# Reading a nanobody interface on an acetyltransferase, one substitution at a time

We began with an aspartate. It sat on a strand of the target, and in the starting design two arginines and a histidine of the binder reached toward it, while one of the binder's own aspartates sat uncomfortably close. Around that negative charge lay a greasier surface of leucine, isoleucine, valine and phenylalanine, with a tryptophan on a nearby helix.

The target was a GCN5-related N-acetyltransferase from Pseudodesulfovibrio, a member of the family that moves acetyl groups from acetyl-CoA onto other molecules. The binder was a nanobody. Every structure and every outcome discussed here was a computer model's reading of the interface; nothing was measured at the bench, and whether any of these designs really binds is unknown.

Target sequence: MRKHDIRTATRTDIEAISRLYENLLHEWNVPPGDDAARGYLHLLERQLEQGAVFIAERDGTLAGAMSYIDAALTQLVPEGRAHLTSAVVVPAHRRRGIASALLHAIASNCRRLGIRRITTDCARDNTAALGLLMRQGFREYDETSRLNQTPADIFLEIDTEMLTAGGQDGRKDQN

Starting nanobody sequence: DVQLVESGGGLVQPGGSLRLSCAASESVYNVLRSAWYRQGPGEQRELVAVIHINGRTDYADSVKGRFTISRDNAKNMVYLLMSNLRPEDTAVYYCNRWYLGPWGQGTQVTVSS

Folding the sequences together gives this model.
């Protein structure tokens, strides 16, 4: 089985990534053409310009994408932090380590940029995503108590070094 | 750059209503979630309401049934409709995208008879 190629996306990838993100929005019950869907796709364009979208390909076919925001994109994110905004893996390619590979590529890029902390959020009942994040070393984020937590959502964080040090020291998840 | 400006606060009697607005300069509708927070005198900032990209909303227990978060993505606006206000709702209210700085100046809500 061939490994997936991980790279930063460019504007030439926008149509393929947009189709993938529309499937994600559909899973979230966001209709195509809705103002929220347009906003999400506009965010994608901004992220592409900043090199903040990573894609996985196999034989030129898009297998997954992951994106983030940081202070270069918006002052809503403090300096030294990145926040993961979406992660989508094509169903035929799921459970093959693509999400982890994308996350590690983003972490490597974040280290190069001096971003020391990566955050994300997910639904508390999304046990697959939460399990993946916890296995990678993400822990509940609570900078000032439980300010960001809700009954339905959990905010998580990790030091960027934990995602890059694992790859550098040869440590690998068993499964 | 994005700037967030809260407005619509004021002095109101118990049982009254206010609608807060959060204006964004541009592109704020590009972020996935919008939230309102508040900070009362001598208290820590707390989450009040969240609206997700798919329109799902979540509220702190203390405001459920009285407050409604909404948005107009075409205008880059997020709103908080506050009804049946109580003295304990007195606080500076802030909008934000999940406690990611910087914070705006907020808008003061004072509930007093």
């Amino acid at each position: 089985m061939r490994k997936h190629d991980i790279r930063t996306a460019t504007r030439t990838d926008i149509e393929a990534i947009s189709r993938l993100y529309e499937n994600l929005l559909h899973e979230w019950n966001v209709p195509p053409g809705d103002d929220a869907a347009r906003g999400y796709l506009h965010l994608l364009e901004r992220q592409l310009e900043q090199g903040a979208v990573f894609i996985a390909e196999r034989d030129g076919t898009l297998a997954g994408a992951m994106s983030y925001i940081d202070a270069a994109l918006t002052q809503l994110v403090p300096e030294g932090r990145a926040h993961l905004t979406s992660a989508v893996v094509v169903p035929a390619h799921r459970r093959r380590g693509i999400a982890s590979a994308l996350l590690h590529a983003i972490a490597s890029n974040c280290r190069r940029l001096g971003i020391r902390r990566i955050t994300t959020d997910c639904a508390r009942d999304n046990t697959a995503a939460l399990g993946l994040l916890m296995r990678q070393g993400f822990r509940e984020y609570d900078e000032t108590s439980r300010l960001n937590q809700t009954p339905a959502d959990i905010f998580l964080e990790i030091d960027t070094e934990m995602l890059t040090a694992g790859g550098q020291d040869g440590r690998k998840d068993q499964n | 750059d994005v700037q967030l400006v809260e407005s619509g606060g004021g002095l109101v009697q118990p049982g009254g209503s206010l609608r807060l607005s959060c204006a964004a300069s541009e592109s704020v509708y590009n972020v996935l979630r919008s939230a309102w927070y508040r900070q009362g005198p001598g208290e820590q900032r707390e989450l009040v309401a969240v609206i997700h990209i798919n329109g799902r909303t979540d509220y702190a227990d203390s405001v459920k049934g009285r407050f409604t978060i909404s948005r107009d993505n075409a205008k880059n606006m997020v709103y908080l409709l506050m009804s049946n206000l109580r003295p304990e709702d007195t606080a500076v209210y802030y909008c934000n995208r999940w406690y990611l700085g910087p914070w705006g100046q907020g808008t003061q809500v004072t509930v007093s008879s």

Numbering simply ran along each chain as shown, not by an antibody scheme. The aspartate was target D153. Binder R33, in CDR1, and R56, in CDR2, formed salt bridges with it, H52 in CDR2 hydrogen-bonded to it, and D58 was the like charge nearby. Elsewhere, I53 of CDR2 packed against target W28, A36 and Y40, and W98 of CDR3 lay against I69, H83 and F155. Each step below was compared with the current lead, which at first was this starting design.

## Y29N

The first step changed one CDR1 residue, tyrosine 29, to asparagine. The substitution was predicted to be damaging, and the starting design remained the current lead. Y29 had no steady contact with the target beforehand, and the model found no dependable placement for the variant, so there were no new contacts to compare. One inference is that swapping a large aromatic side chain for a small polar one unsettled the loop.

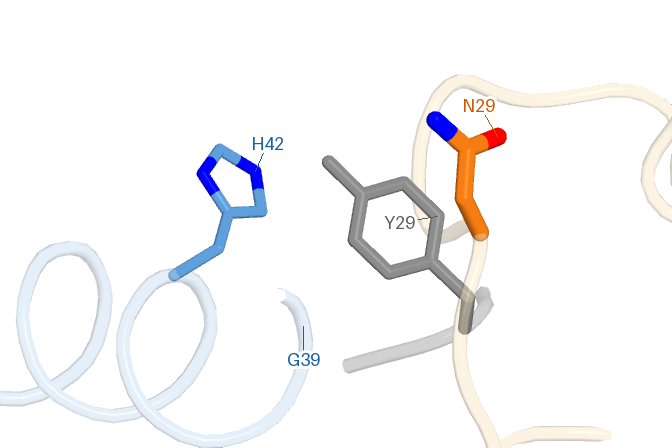
Y29N in close-up, with the old side chain in gray, the new one in orange, and target residues G39 and H42 in blue. Each close-up shows one of several predicted models, with close polar atoms joined by dashes; only those that persist from model to model count as bonds in the text.

## S27N/N30K/L32N

Three CDR1 substitutions came together here: S27N, N30K and L32N. Predicted binding was weaker, and the lead did not change. In the lead, S27 and N30 only grazed H42 and G39, while L32 rested against target Y40. The variant again had no reliable placement. Replacing a hydrophobic leucine with polar asparagine may have cost some of that packing, but the three changes were never separated.

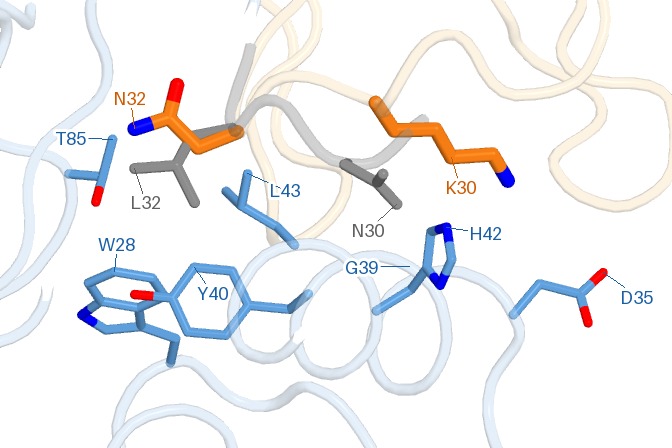
N30K and L32N laid onto the earlier design's pose, near target residues W28, Y40, L43 and T85.

## W98V

This step replaced the CDR3 tryptophan at 98 with valine. Predicted affinity rose, and W98V became the current lead. On contacts alone that was surprising. W98 had packed on I69, H83 and F155, hydrogen-bonded to H83, and made a backbone hydrogen bond to N148; V98 only lightly met N148 and F155. Binder V31 did gain packing on Y40, but the listed contacts do not really explain the improvement.

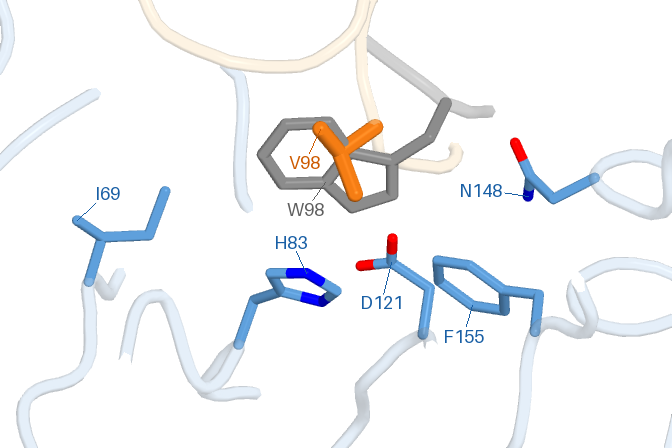
W98V in close-up, with target residues I69, H83, D121, N148 and F155.

## V28I/S34T/Y99P

Two CDR1 residues and one in CDR3 changed together: V28I, S34T and Y99P. The combination was predicted to impair binding, so W98V stayed in the lead. I28 kept the packing on L43 and added L73, and position 34 had no steady contact before or after. Y99 had packed on I69 and H83, whereas P99 made only light contacts there. Hydrogen bonds from Y37 to N148 and from N54 to the backbone of W28 also disappeared. Reduced packing and polar pairing may have contributed, though no single substitution could be blamed.

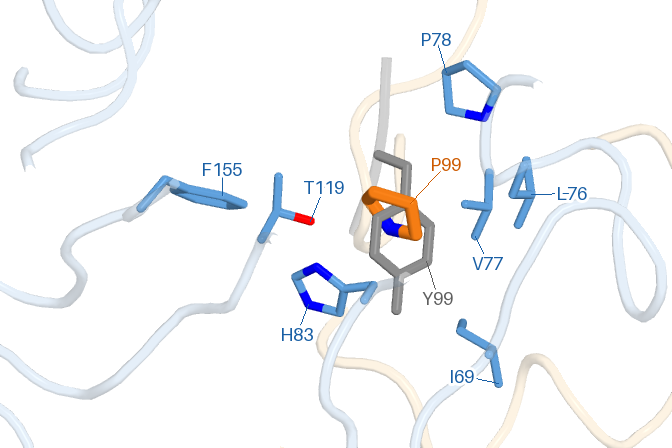
Y99P in close-up, with target residues I69, L76, P78, H83 and F155.

## L32F

Next, CDR1 leucine 32 became phenylalanine, on its own. This was predicted to be damaging, and the lead was kept. Locally, the substitution looked favorable: L32 had only lightly met L43, I69 and T85, while F32 packed on I69 and H83. But the whole binder shifted, and the Y37 hydrogen bond to N148 and the R56 salt bridge with D153 were lost. The new side chain's own contacts therefore do not account for the result; the shift may.

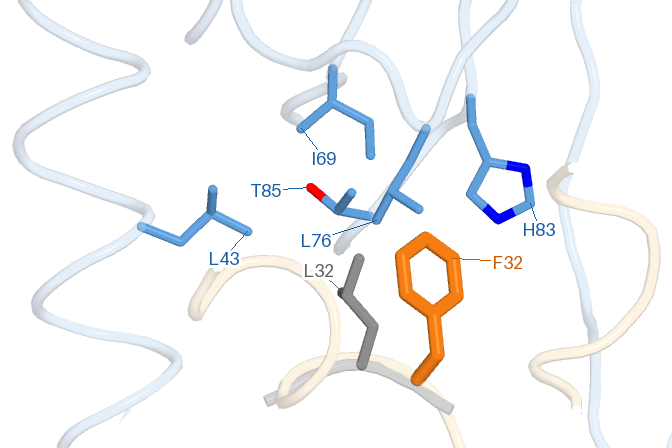
L32F in close-up, with target residues L43, I69, L76, H83 and T85.

## I53K/Y99R/G101V

I53K in CDR2 was combined with Y99R and G101V in CDR3. Predicted affinity fell, and the lead was unchanged. I53 had packed on W28 and Y40; K53 kept Y40, lost W28, and hydrogen-bonded to the backbone of T85. R99 gave up I69 and H83 for slight contacts with Y141 and E143, while V101 gained packing on L76. The pose moved as well, again without the Y37 hydrogen bond or the R56 salt bridge. Charged side chains were probably poorer partners for the apolar surface, but the bundle hides their separate effects.

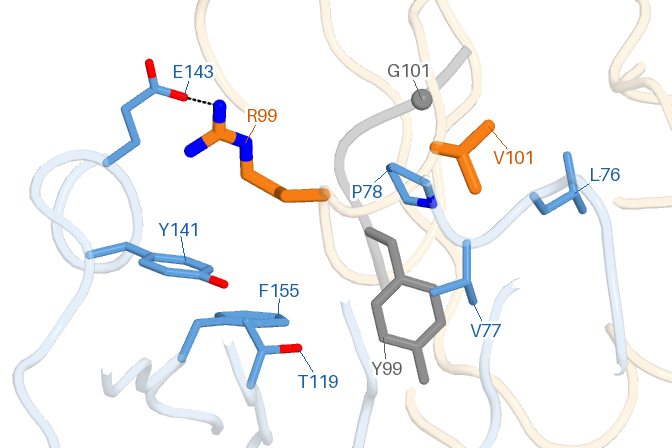
Y99R and G101V in close-up, with target residues L76, V77, P78, Y141 and E143.

## V50R/V98T/G101Y

This step joined V50R in CDR2 to V98T and G101Y in CDR3. Binding was predicted to be weaker, and W98V remained the lead. R50 packed on A152, where V50 had only brushed T150. T98 lightly met D121 and F155, and Y101 gained packing on Y141 plus a backbone-to-backbone hydrogen bond with L76. Against those gains, R56 lost its salt bridge with D153. The contacts pointed both ways and do not settle which change did the harm.

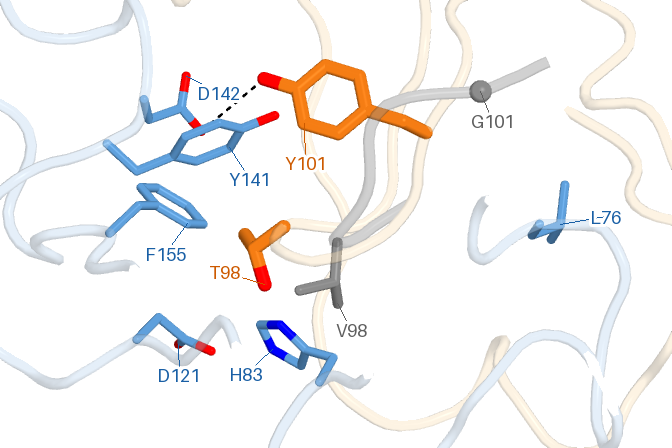
G101Y and V98T in close-up, with target residues L76, D121, Y141 and F155.

## L32E/R56H

Here CDR1 leucine 32 became glutamate and CDR2 arginine 56 became histidine. The pair was predicted to be strongly damaging and was not carried forward. In the lead, L32 lay lightly against L43, I69 and T85, and R56 held its salt bridge with D153. The model could not place the variant reliably. A plausible reason is electrostatic: the pair added a negative charge and weakened a positive one close to an acidic target residue.

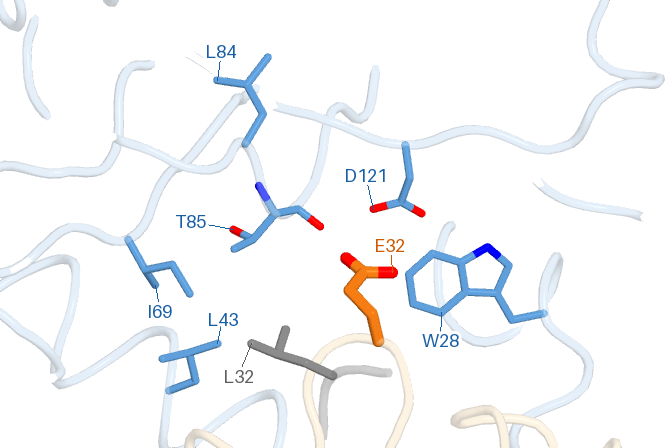
L32E in close-up, with target residues L43, I69, T85 and D121.

## D58L/Y99W

D58L in CDR2 was paired with Y99W in CDR3. Predicted binding was weaker, and the lead stood. On paper, D58L removed a like charge near D153, and L58 packed on T150 and A152 where D58 had packed on T150 and P151. W99 gave up I69 but kept H83, added F155, and gained a backbone hydrogen bond to N148. These contacts do not explain the decline, which is a useful warning against judging an interface by its contacts alone.

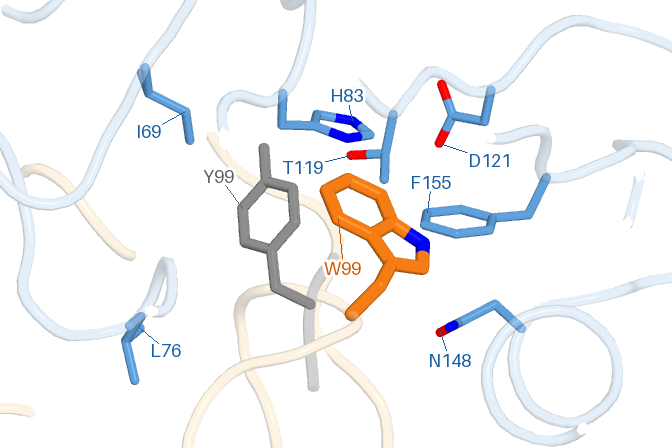
Y99W in close-up, with target residues I69, H83, N148 and F155.

## V31P/Y99D

This step set V31P in CDR1 beside Y99D in CDR3. Predicted affinity dropped sharply, and W98V continued as the lead. V31 had packed on G39, Y40 and L43, and Y99 on I69 and H83. No trustworthy arrangement emerged for the variant. Putting a negative charge where an aromatic side chain had met hydrophobic I69 was probably unfavorable, though proline at 31 may have mattered just as much.

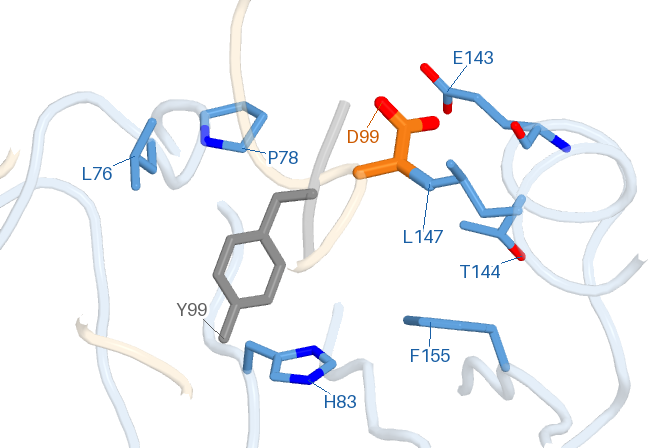
Y99D in close-up, with target residues L76, P78, H83, E143 and F155.

## L32F/Y99P

Two substitutions seen earlier now came together: L32F in CDR1 and Y99P in CDR3. The pair was predicted to be advantageous and became the current lead, on top of W98V. F32 packed on I69, L76 and T85; P99 packed on V77, H83 and F155 and made a backbone hydrogen bond to N148. I53 also reached A36, and L100 packed on L147 and N148. The Y37 hydrogen bond and R56 salt bridge were lost, so neither was indispensable here. Broader hydrophobic packing probably helped, and the two changes seemed to suit each other.

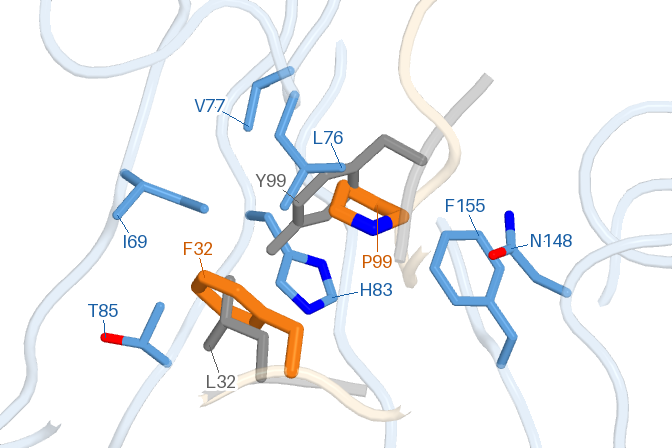
Y99P and L32F in close-up, with target residues I69, L76, V77, H83, T85 and F155.

## V28I/S34T/H52R

V28I and S34T in CDR1 were joined by H52R in CDR2. The trio was predicted to improve binding, and all three entered the current lead. I28 packed on H42 and L43, and position 34 still had no steady contact. H52 had hydrogen-bonded to D153; R52 formed a salt bridge with it and packed on A152. New links also ran from S27 to H42, Y29 to T74, and R71 to D34, while I53 lost V30 and A36 and N54 lost its bond to the backbone of W28. Pairing positive arginine with negative D153 was a likely contributor, but the trio was not dissected.

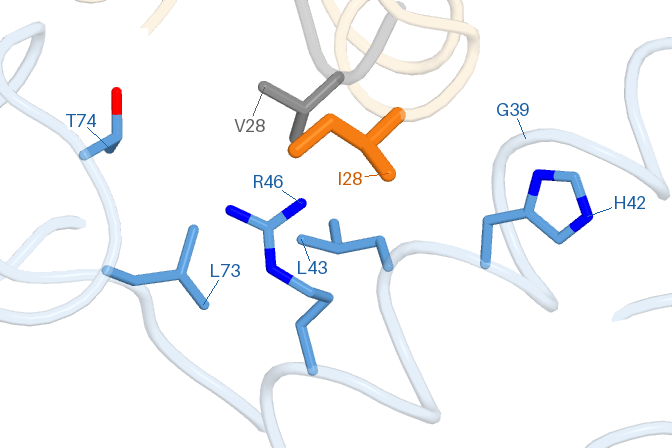
V28I in close-up, with target residues H42, L43, R46, L73 and T74.

## G101K

CDR3 glycine 101 was changed to lysine, alone. The change was predicted to impair binding, and the lead held. G101 had barely met L76, while K101 packed on P78. L4, V98 and P99 picked up contacts with L76, H83 and V77 respectively. However, P99 lost F155, and framework N73 lost hydrogen bonds to the backbone of D34 and to R38. Those polar losses may have outweighed the added packing.

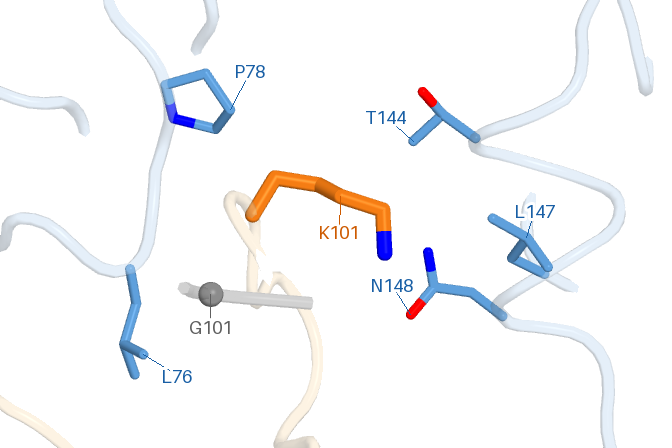
G101K in close-up, with target residues L76, P78, L147 and N148.

## F32M

At CDR1 position 32, phenylalanine gave way to methionine. Predicted binding was far weaker, so F32 stayed. F32 had packed on I69 and T85; M32 kept only I69. R52 also lost its packing on A152, and N73 lost its hydrogen bonds to D34 and R38. Methionine is hydrophobic but not aromatic, which suggests that greasiness alone was not enough at this position.

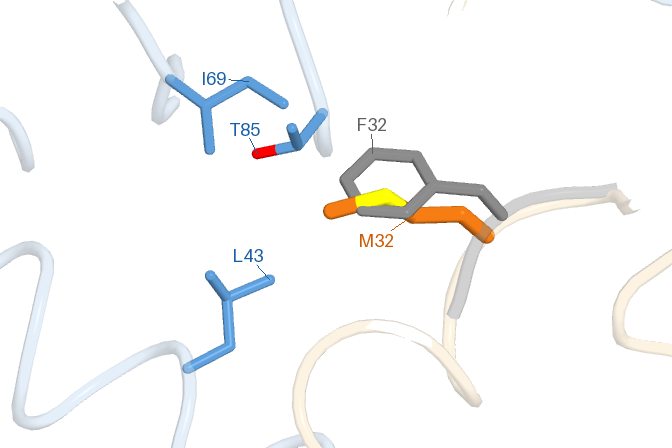
F32M in close-up, with target residues L43, I69 and T85.

## R52K/N54I/D58L

Three CDR2 substitutions were made at once: R52K, N54I and D58L. Together they were predicted to be severely damaging, and the lead was retained. K52 preserved the salt bridge with D153 but not the packing on A152. I54 packed on V30, and L58 moved from P151 to A152. Elsewhere, the S27 hydrogen bond to H42, the I53 packing on W28 and the R71 salt bridge with D34 vanished. Losing that last charge pair may have hurt, but the blame cannot be divided among the three.

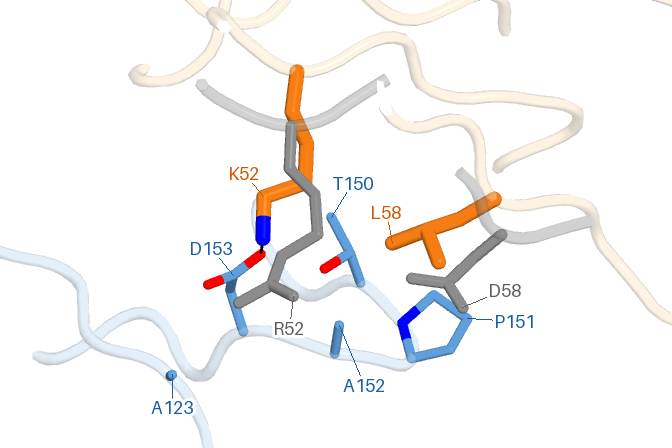
R52K and D58L in close-up, with target residues T150, P151, A152 and D153.

## S27Y/L100F

S27Y in CDR1 was tried with L100F in CDR3. Predicted affinity fell steeply, and neither was kept. Y27 packed on G39 and H42 in place of the serine's hydrogen bond to H42. F100 left L147 and N148, including a backbone hydrogen bond to N148, for V77, P78, H83 and Y141. A74 gained a backbone hydrogen bond to D35, but F32 lost T85 and R33 lost its salt bridge with D153. Losing that opposite-charge pair was a plausible major cost.

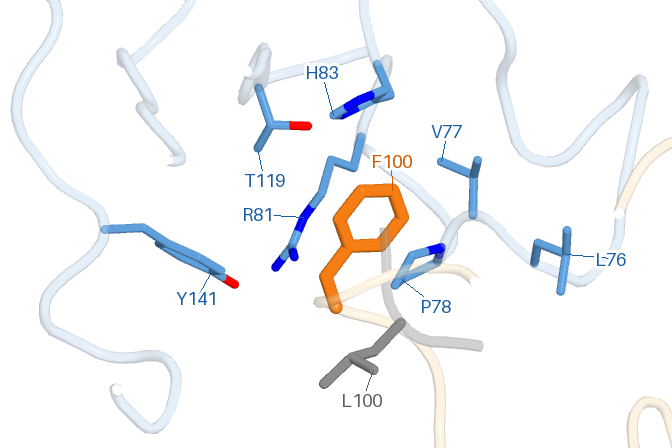
L100F in close-up, with target residues V77, P78, H83 and Y141.

## Y29F

Finally, CDR1 tyrosine 29 became phenylalanine, a change that removes only a hydroxyl group. It was predicted to be damaging, and the lead was unchanged. Y29 had hydrogen-bonded to T74 and packed on T74 and L76; F29 just grazed L76. F32 lost T85, R52 lost A152, and the R71 salt bridge with D34 went too. Since phenylalanine cannot form the side-chain hydrogen bond to T74, the missing hydroxyl was the simplest explanation.

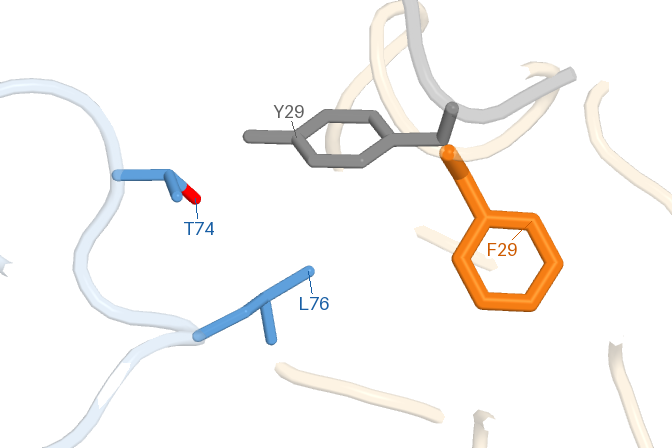
Y29F in close-up, with target residues T74 and L76.

## The overall best design

The overall best design was therefore the lead carrying V28I, L32F, S34T, H52R, W98V and Y99P. Its predicted binding was far stronger than that of the starting design.

Final nanobody sequence: DVQLVESGGGLVQPGGSLRLSCAASESIYNVFRTAWYRQGPGEQRELVAVIRINGRTDYADSVKGRFTISRDNAKNMVYLLMSNLRPEDTAVYYCNRVPLGPWGQGTQVTVSS

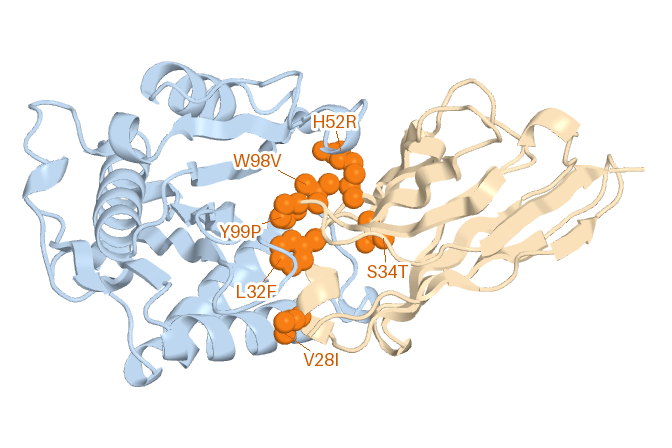
The whole final complex, with the target in pale blue, the binder in pale orange, and the side chains that differ from the start as orange spheres.

## What this target wanted from a binder

The predictions favored positive charge facing the target's acidic patch. In the final model, R33 formed salt bridges with D121 and D153, and R52 formed another with D153. Arginine was the favored residue at 52, although lysine was tested only alongside two other changes.

In CDR1, the predictions favored tyrosine at 29, where asparagine and phenylalanine each lost out alone. At 32 they favored phenylalanine once proline was at 99; phenylalanine had failed without it, and methionine later failed in its place. Polar or acidic residues at 32 also appeared in losing designs, but only in combinations. Isoleucine at 28 suited the hydrophobic side of L43, though it won only as part of a group.

In CDR3, valine was favored over tryptophan at 98, for reasons the contacts left unclear. Proline at 99 depended on its surroundings, while arginine, tryptophan and aspartate there all came in losing combinations. Glycine at 101 was best left alone: lysine lost by itself, and valine and tyrosine lost in company. Leucine at 100, packed on L147 and N148, and isoleucine at 53, against W28 and Y40, also looked worth keeping, with the doubt that their replacements were never tested singly.

What the predictions advised against was negative charge in the hydrophobic contacts, and trusting a local gain without checking the rest of the interface. Even D58, awkwardly near D153, gave no predicted benefit in either combination that replaced it with leucine.